# Nanobody variants against a Clostridium protein

The target is a predicted ribosomal protein from Clostridium, and the binder is a nanobody (VHH).

Target sequence: MKNKFLGFIGLIKRAGKLLEGYNICEEKIKKNKVYFIVMCHDISENTWNKFLNYSNKYKIPIAKLSYSKEELGNAIGTKEIKVVGVADKNMGKKLYDLWQKEEKL

Starting binder sequence: QVQLQESGGGLVQPGGSLRLSCAASGFTFSDVFMSWVRQAPGEGREWVSDISPDGKVTFYADSVKGRFTIARDNVKNTLYLLMDSLKSDDTAVYYCARRKTFVPGRPDGFDHWGQGTQVTVSS

This is the structural model for those sequences.
């Protein structure tokens, strides 16, 4: 069963506001069209550090989740995904709030 | 259970130095972002510095750049703040904090805090 956090990521996708994958997140963060980026727990150090530098430069919050790439992928109906971003300010804020309240790890 | 304990605060003259330490337990220290945040009397919290889980990426507030150094020892599960060239404006309670979400330049995204250690710079 999906928790509230993963369930809301699915809703963001259905609303057409989810950026799926490294390349689109990298492109949109440079254009200030991303409001929150999350990455799977098993994200590579190199990818994490790259988005950390983007986060600091463009002032966009980022988090490394407690969920694997498969768990994150399943939330949006894919086999796996490593990086997703939220292209809507209000949905980005809500997802951030849900992550902060997440008790799992 | 997560515990963060700061130490190393004290009274120091302007231009002096202090080293703050934060002992961490109850979680995998090397997996998480750590931060120093300070709060002067009657003021809001001010973000001071961040350090990445592996210790290789650091960020500093403009007010402390060149004077403060954040470091971590992932073997001893200890976070440090080396403070040089201290000024009266640095007087505050300094908190060690575990950063669940990296929020650039702001004292947000934390899920655990220490009790704080007082740093007093008196002229």

Numbering is sequential along each chain and follows no antibody scheme. The site on the target includes a helix bearing Trp48, Leu52 and Asn56, a loop and strand running from Lys59 to Lys64, strand residue Phe36, and another helix bearing Tyr96, Trp99 and Gln100.

All structures and changes in binding described here are computed, not measured. Every edit is made to the binder, and each variant is built from and compared with the working design, the best one so far.

## Variant 1

Q: Does Phe33 to Tyr strengthen binding to the target?

A: No, predicted binding gets much weaker. Phe33, in CDR1, rests against target Trp48 and Leu52, while the variant cannot be placed reliably. The added hydroxyl may be hard to accommodate against this nonpolar patch.

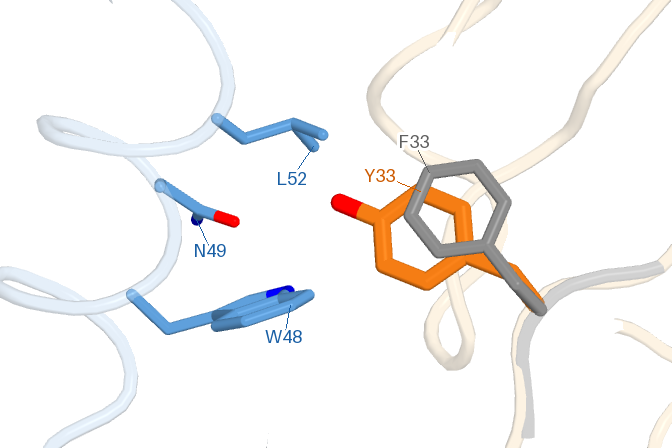
Phe33 to Tyr laid onto the earlier pose, with the old side chain gray, the new one orange, and target Trp48, Asn49 and Leu52 blue. These views use one predicted model apiece and draw its polar contacts as dashes; some don't hold up in repeat predictions, and the text doesn't count them.

## Variant 2

Q: Can I order Thr101 to Lys with Gly109 to Ser without worrying about losing binding?

A: No, binding is expected to drop sharply. In CDR3, Thr101 touches target Phe36, Ala63 and Tyr96 and hydrogen bonds to Gln100, while the Gly109 backbone bonds to target Tyr96. The variant has no dependable modelled fit. Either larger residue could crowd this region, but their effects cannot be separated.

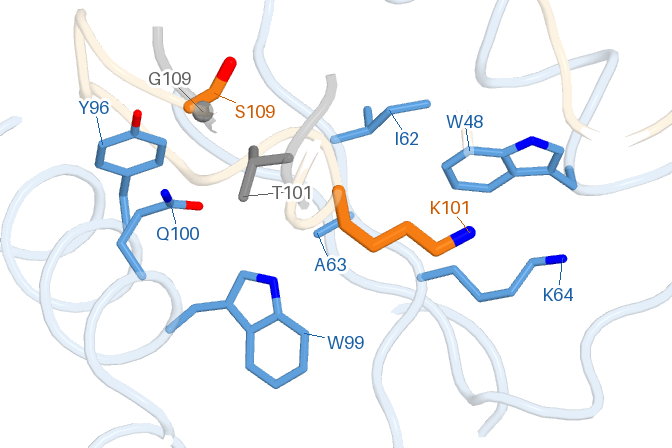
Thr101 to Lys and Gly109 to Ser on the earlier pose, with target Ala63, Tyr96 and Gln100.

## Variant 3

Q: Is the Phe59 to Ser variant a gain, a loss, or neutral for binding?

A: A large predicted loss. Phe59, in CDR2, lies against target Leu52 and Asn56. With serine the binder's placement becomes uncertain, plausibly because a small polar group cannot cover the surface that the ring covers.

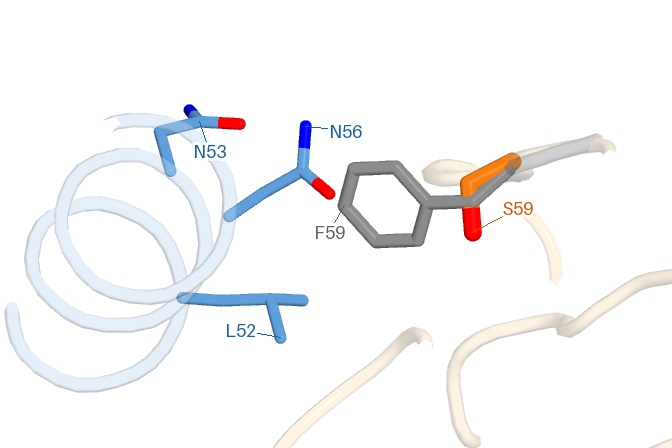
Phe59 to Ser on the earlier pose, beside target Leu52, Asn53 and Asn56.

## Variant 4

Q: Would Ser52 to Pro be a step backward for this binder?

A: Yes, modelled binding worsens greatly, and no clear complex emerges. Binder Ser52, in CDR2, only grazes target Leu52, so its contacts do not explain the result. Proline restricts the backbone and may distort the loop.

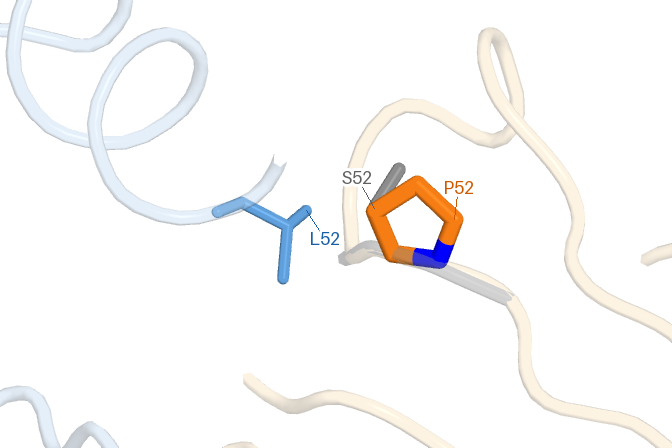
Ser52 to Pro on the earlier pose, near target Leu52.

## Variant 5

Q: Briefly: Lys100 to Trp and binding?

A: The edit is predicted to impair it severely. Lys100, in CDR3, lies along target Trp99 and bonds to it through its own backbone, and also hydrogen bonds to the backbones of target Trp99 and Glu102. The variant's position is unresolved. A rigid ring probably cannot reproduce the reach of lysine's flexible chain and amino tip.

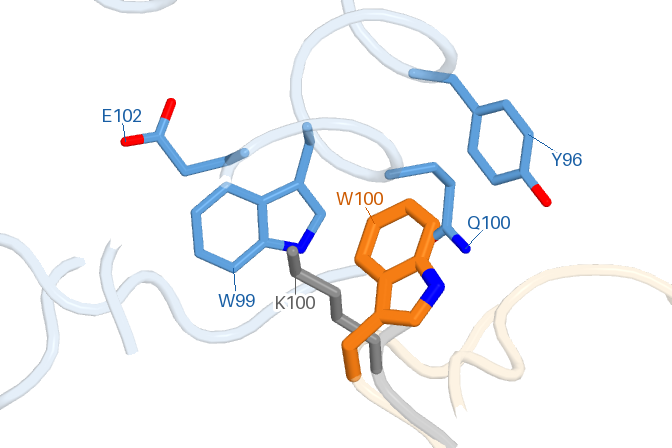
Lys100 to Trp on the earlier pose, with target Trp99, Gln100 and Glu102.

## Variant 6

Q: Could you check whether Lys100 to Leu with Thr101 to Val gives the target a stronger partner than the working design?

A: No, a much weaker one is predicted, with no trustworthy placement. Both CDR3 side chains become nonpolar, which probably sacrifices lysine's bonds to the target backbone and threonine's bond to target Gln100. This pairing does not show which matters more.

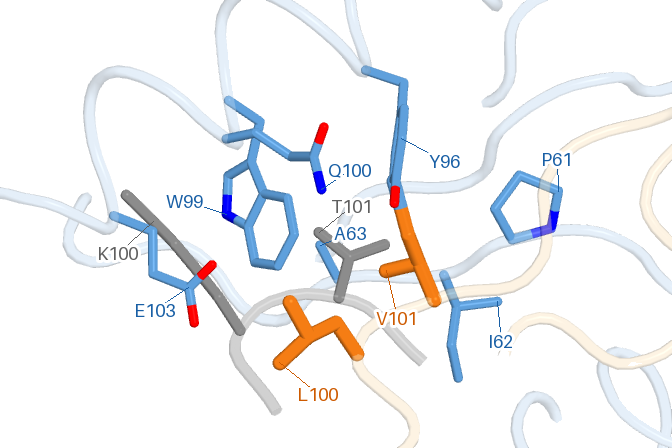
Lys100 to Leu and Thr101 to Val, with target Tyr96, Trp99 and Gln100.

## Variant 7

Q: Does Phe59 to Met strengthen binding?

A: No, computed binding gets far weaker, and the fit is uncertain. Methionine is hydrophobic yet fails as serine does, suggesting that target Leu52 and Asn56 favor the broad, flat face of a ring.

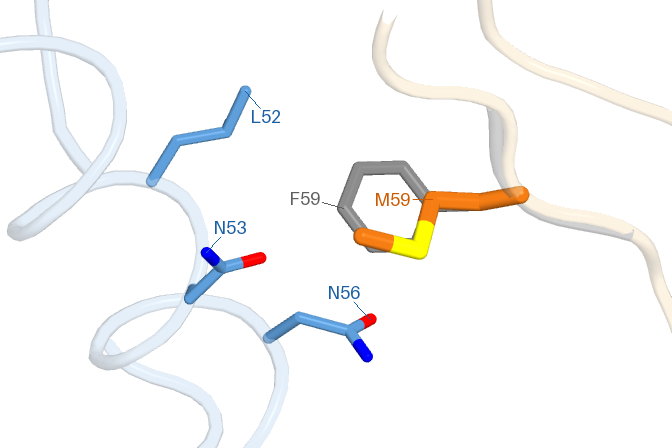
Phe59 to Met on the earlier pose, beside target Leu52, Asn53 and Asn56.

## Variant 8

Q: Can I order Val57 to Ile without worrying about losing binding?

A: Yes, binding is predicted to improve. Val57, in CDR2, touches target Leu52, and isoleucine keeps that contact while reaching target Asn49. Its extra carbon appears to cover more of the helix. Elsewhere, the backbone of binder Phe110 gains a hydrogen bond to target Gln100. Ile57 is carried forward in the working design.

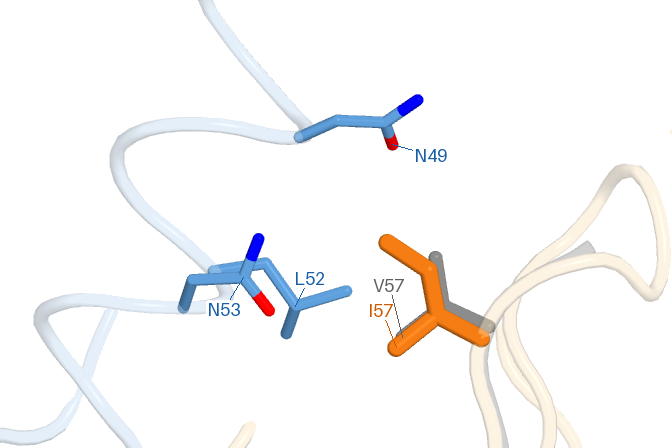
Val57 to Ile, with target Asn49, Leu52 and Asn53.

## Variant 9

Q: How would you label Pro53 to Met with Asp108 to Phe: gain, loss, or neutral?

A: A large loss in predicted binding, with no settled arrangement. Pro53, in CDR2, makes no consistent target contact, and Asp108, in CDR3, only brushes target Tyr96. The contacts leave this result unexplained, though either edit might alter a loop's shape.

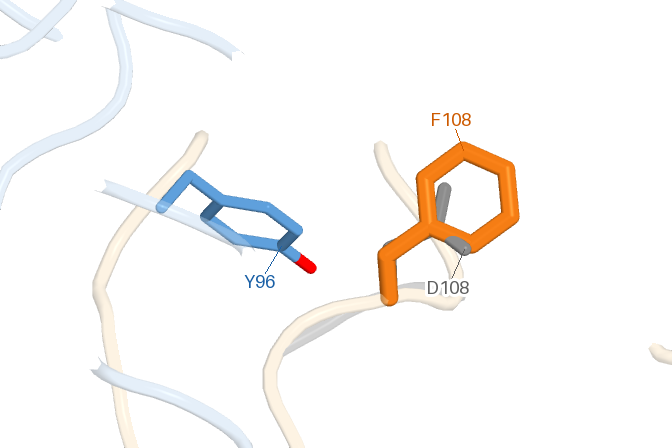
Asp108 to Phe on the earlier pose, near target Tyr96.

## Variant 10

Q: Would Phe59 to Arg with Val103 to Leu be a step backward?

A: Yes, predicted binding worsens greatly, and the new contacts are unclear. Arginine brings a charge to where the ring meets target Leu52 and Asn56. Leucine enlarges a CDR3 residue that sits against target Pro61 and Tyr96. Given the earlier Phe59 variants, losing the ring could suffice, so Leu103 cannot be judged.

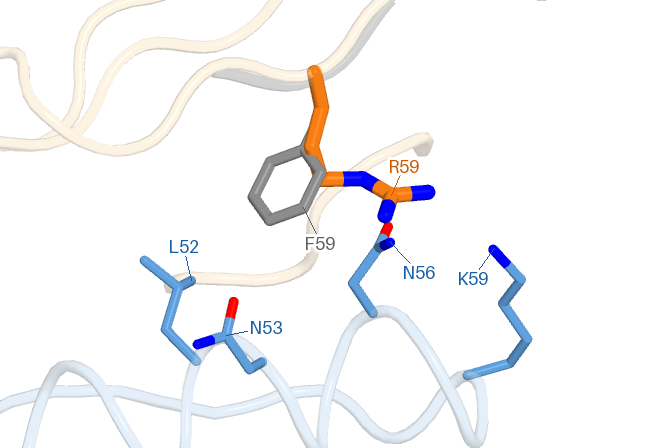
Phe59 to Arg on the earlier pose, with target Leu52, Asn56 and Lys59.

## Variant 11

Q: Briefly: Thr101 to Val alone and binding?

A: It strongly impairs modelled binding. Valine still touches target Phe36 and Tyr96 and trades Ala63 for Pro61, but the hydrogen bond to target Gln100 disappears. Binder Pro104 also loses contact with target Ile60. Since valine and threonine are similar in shape, the missing hydroxyl is the likely cause.

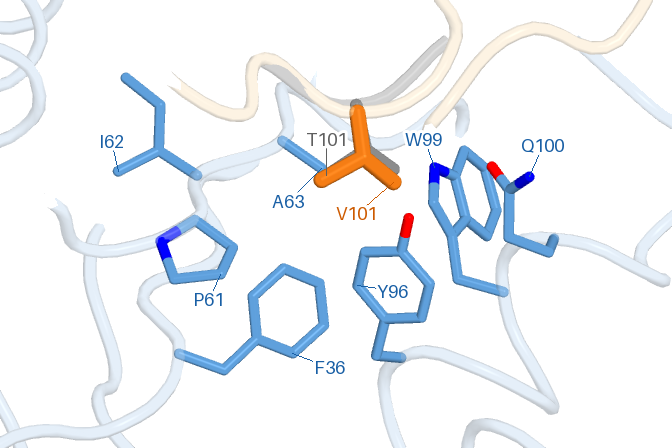
Thr101 to Val, with target Phe36, Pro61, Ala63, Tyr96 and Gln100.

## Variant 12

Q: Could you check whether Thr101 to Tyr gives the target a stronger partner?

A: No, a far weaker one in the prediction, and its placement is doubtful. Tyrosine has a hydroxyl, but carries it beyond a bulky ring. It probably cannot both fit beside target Ala63 and Tyr96 and bond to Gln100 as threonine does.

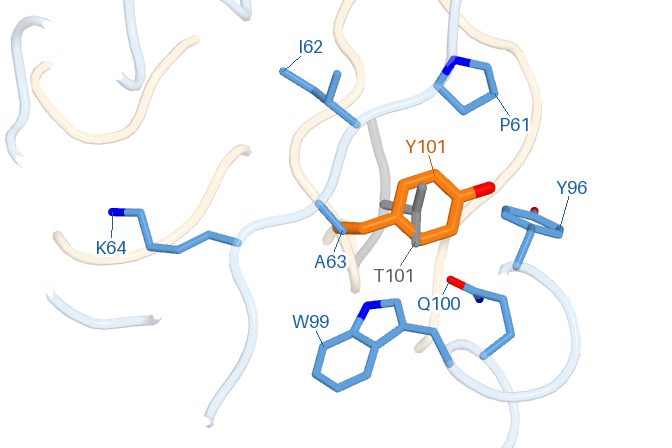
Thr101 to Tyr on the earlier pose, with target Ala63, Tyr96 and Gln100.

## Variant 13

Q: Does Lys100 to Asn strengthen binding?

A: No, predicted binding gets much weaker, without a reliable complex. Asparagine can donate hydrogen bonds, but is uncharged and may be too short to lie along target Trp99 and reach the Glu102 backbone. With the tryptophan result, this suggests that neither polarity nor bulk alone replaces lysine.

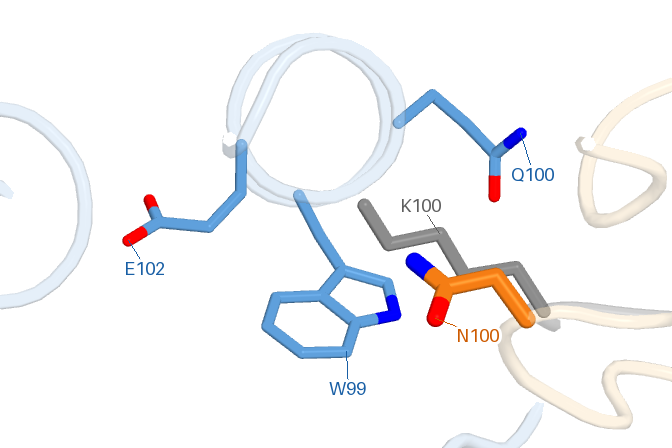
Lys100 to Asn on the earlier pose, with target Trp99, Gln100 and Glu102.

## Variant 14

Q: Can I order Gly109 to Ala without worrying about losing binding?

A: No, a steep drop is predicted. The residue's backbone hydrogen bond switches from target Tyr96 to Gln100. Binder Phe110 loses its own bond to Gln100, and binder Pro104 parts from target Ser55. A new salt bridge between binder Lys56 and target Glu45 does not compensate. Even a methyl group seems enough to shift CDR3.

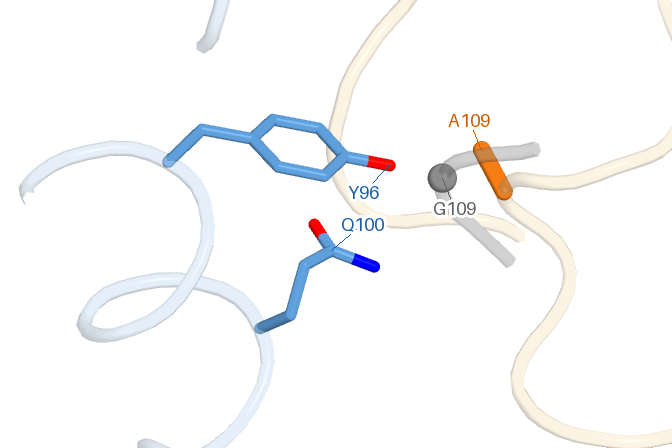
Gly109 to Ala, with target Tyr96 and Gln100.

## Variant 15

Q: Is the Gly109 to Asp variant a gain, a loss, or neutral?

A: A large computed loss. Glycine's backbone bonds to target Tyr96, whereas the aspartate variant has no well-defined fit. As with alanine, a side chain may take up needed room or disfavor a backbone shape that glycine allows.

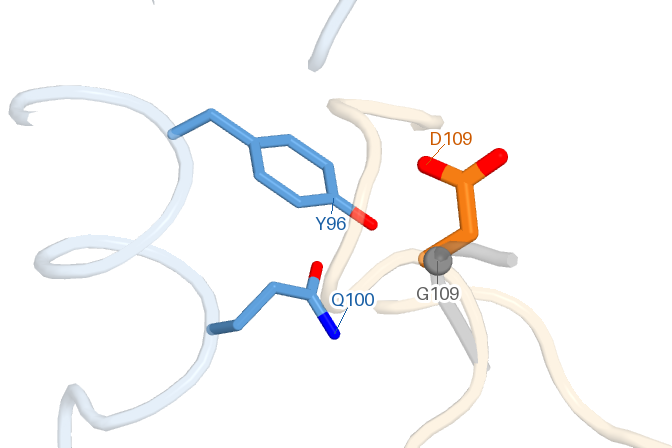
Gly109 to Asp on the earlier pose, with target Tyr96 and Gln100.

## Variant 16

Q: Would Pro104 to Met be a step backward?

A: Yes, a large one for predicted binding. Pro104, in CDR3, nestles against target Ser55, Asn56, Lys59 and Ile60, where the helix gives way to a loop. Methionine leaves the complex uncertain, perhaps because it offers neither proline's compact shape nor its rigidity.

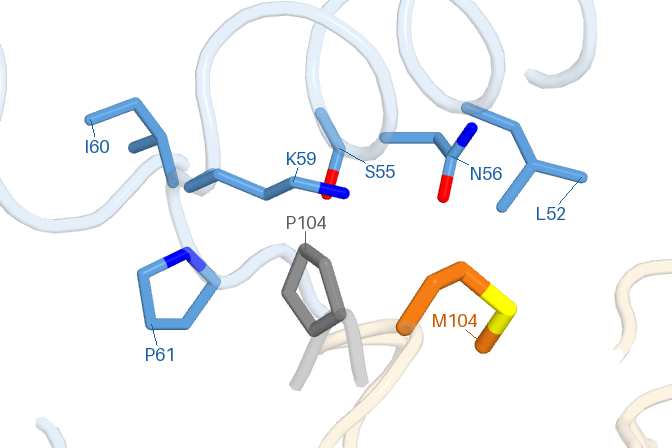
Pro104 to Met on the earlier pose, with target Ser55, Asn56, Lys59 and Ile60.

## Variant 17

Q: Briefly: Phe102 to Leu and binding?

A: It impairs predicted binding, though less severely than the preceding edit. In CDR3, leucine keeps both the backbone-to-backbone hydrogen bond and the packing with target Ile62. It loses the ring's contacts with target Leu52, Ser55 and Asn56, so it seems too small to bridge strand and helix.

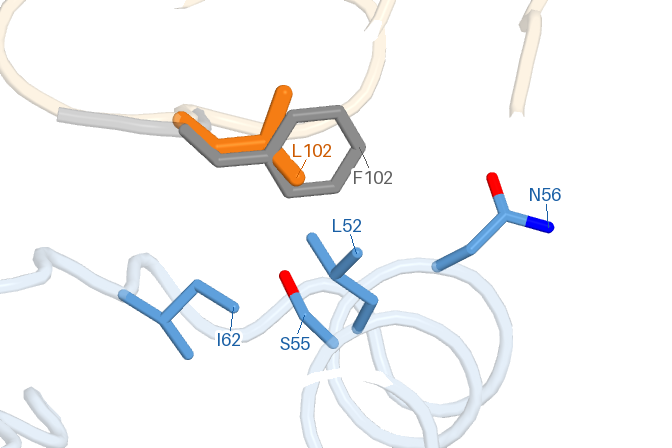
Phe102 to Leu, with target Leu52, Ser55, Asn56 and Ile62.

## Variant 18

Q: With Ile57 now present, could you check whether Lys100 to Leu with Thr101 to Val gives the target a stronger partner?

A: No, the prediction is again a far weaker partner that cannot be placed reliably. Ile57 apparently cannot make up for removing the polar groups that engage target Trp99, Gln100 and Glu102. Variant 11 shows that the valine alone is costly.

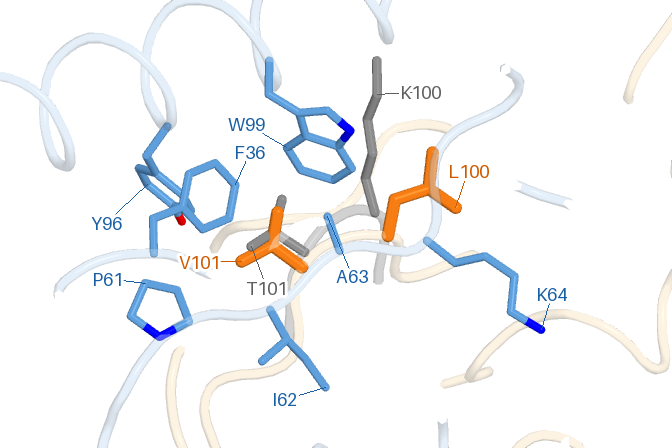
Lys100 to Leu and Thr101 to Val, with target Phe36, Ala63, Tyr96 and Trp99.

## Variant 19

Q: Does Phe33 to Met with Ile57 to Leu strengthen binding?

A: Yes, it greatly strengthens predicted binding. Met33 keeps the CDR1 contacts with target Trp48 and Leu52, while Leu57 retains target Asn49 and Leu52 and adds Asn53. Binder Pro53 now meets target Trp48, binder Asp54 hydrogen bonds to target Asn49, and the backbone of binder Asp31 bonds to target Lys64. Binder Lys100 loses its bond to the target Trp99 backbone, and binder Phe110 its bond to target Gln100.

Flexible methionine and differently branched leucine may let CDR1 and CDR2 settle more closely on the target, though neither edit can be credited alone. Both are carried forward.

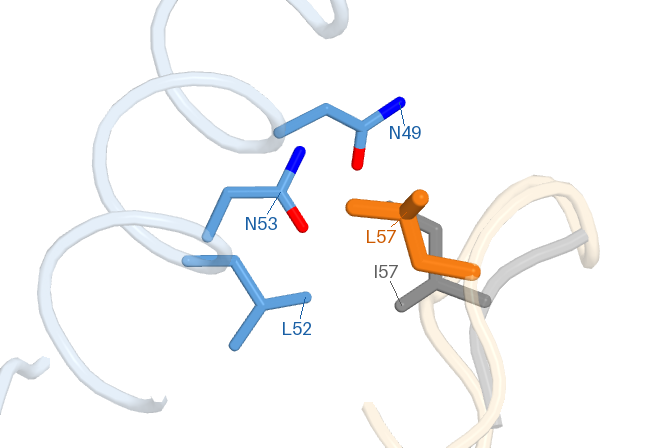
Ile57 to Leu, with target Asn49, Leu52 and Asn53.

## The final design

Variant 19 is the best overall. It differs from the start by Phe33 to Met and Val57 to Leu, and its predicted binding is far better, with a confidently modelled interface.

Final binder sequence: QVQLQESGGGLVQPGGSLRLSCAASGFTFSDVMMSWVRQAPGEGREWVSDISPDGKLTFYADSVKGRFTIARDNVKNTLYLLMDSLKSDDTAVYYCARRKTFVPGRPDGFDHWGQGTQVTVSS

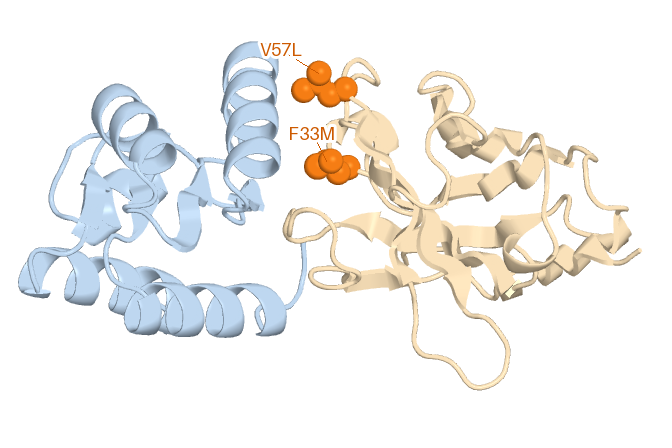
The whole final complex, with the target pale blue, the binder pale orange, and the changed side chains Met33 and Leu57 as orange spheres.

## What this target wants from a binder

Along the target helix bearing Trp48 and Leu52, the predictions favor nonpolar side chains of suitable shape. Binder Met33 with Leu57 is the best combination tried, and isoleucine outperforms valine at 57. Binder position 59 favors phenylalanine over serine or methionine.

In CDR3, the predictions favor a long, charged Lys100 reaching the target backbone and a small Thr101 offering a hydroxyl to target Gln100. They also favor aromatic Phe102 between the target's helix and strand, compact Pro104 at the helix's end, and Gly109 beside target Tyr96.

They argue against tyrosine at binder position 33, proline at 52, removing the rings at 59 or 102, changing the reach or polarity of 100 and 101, methionine at 104, and adding a side chain at 109.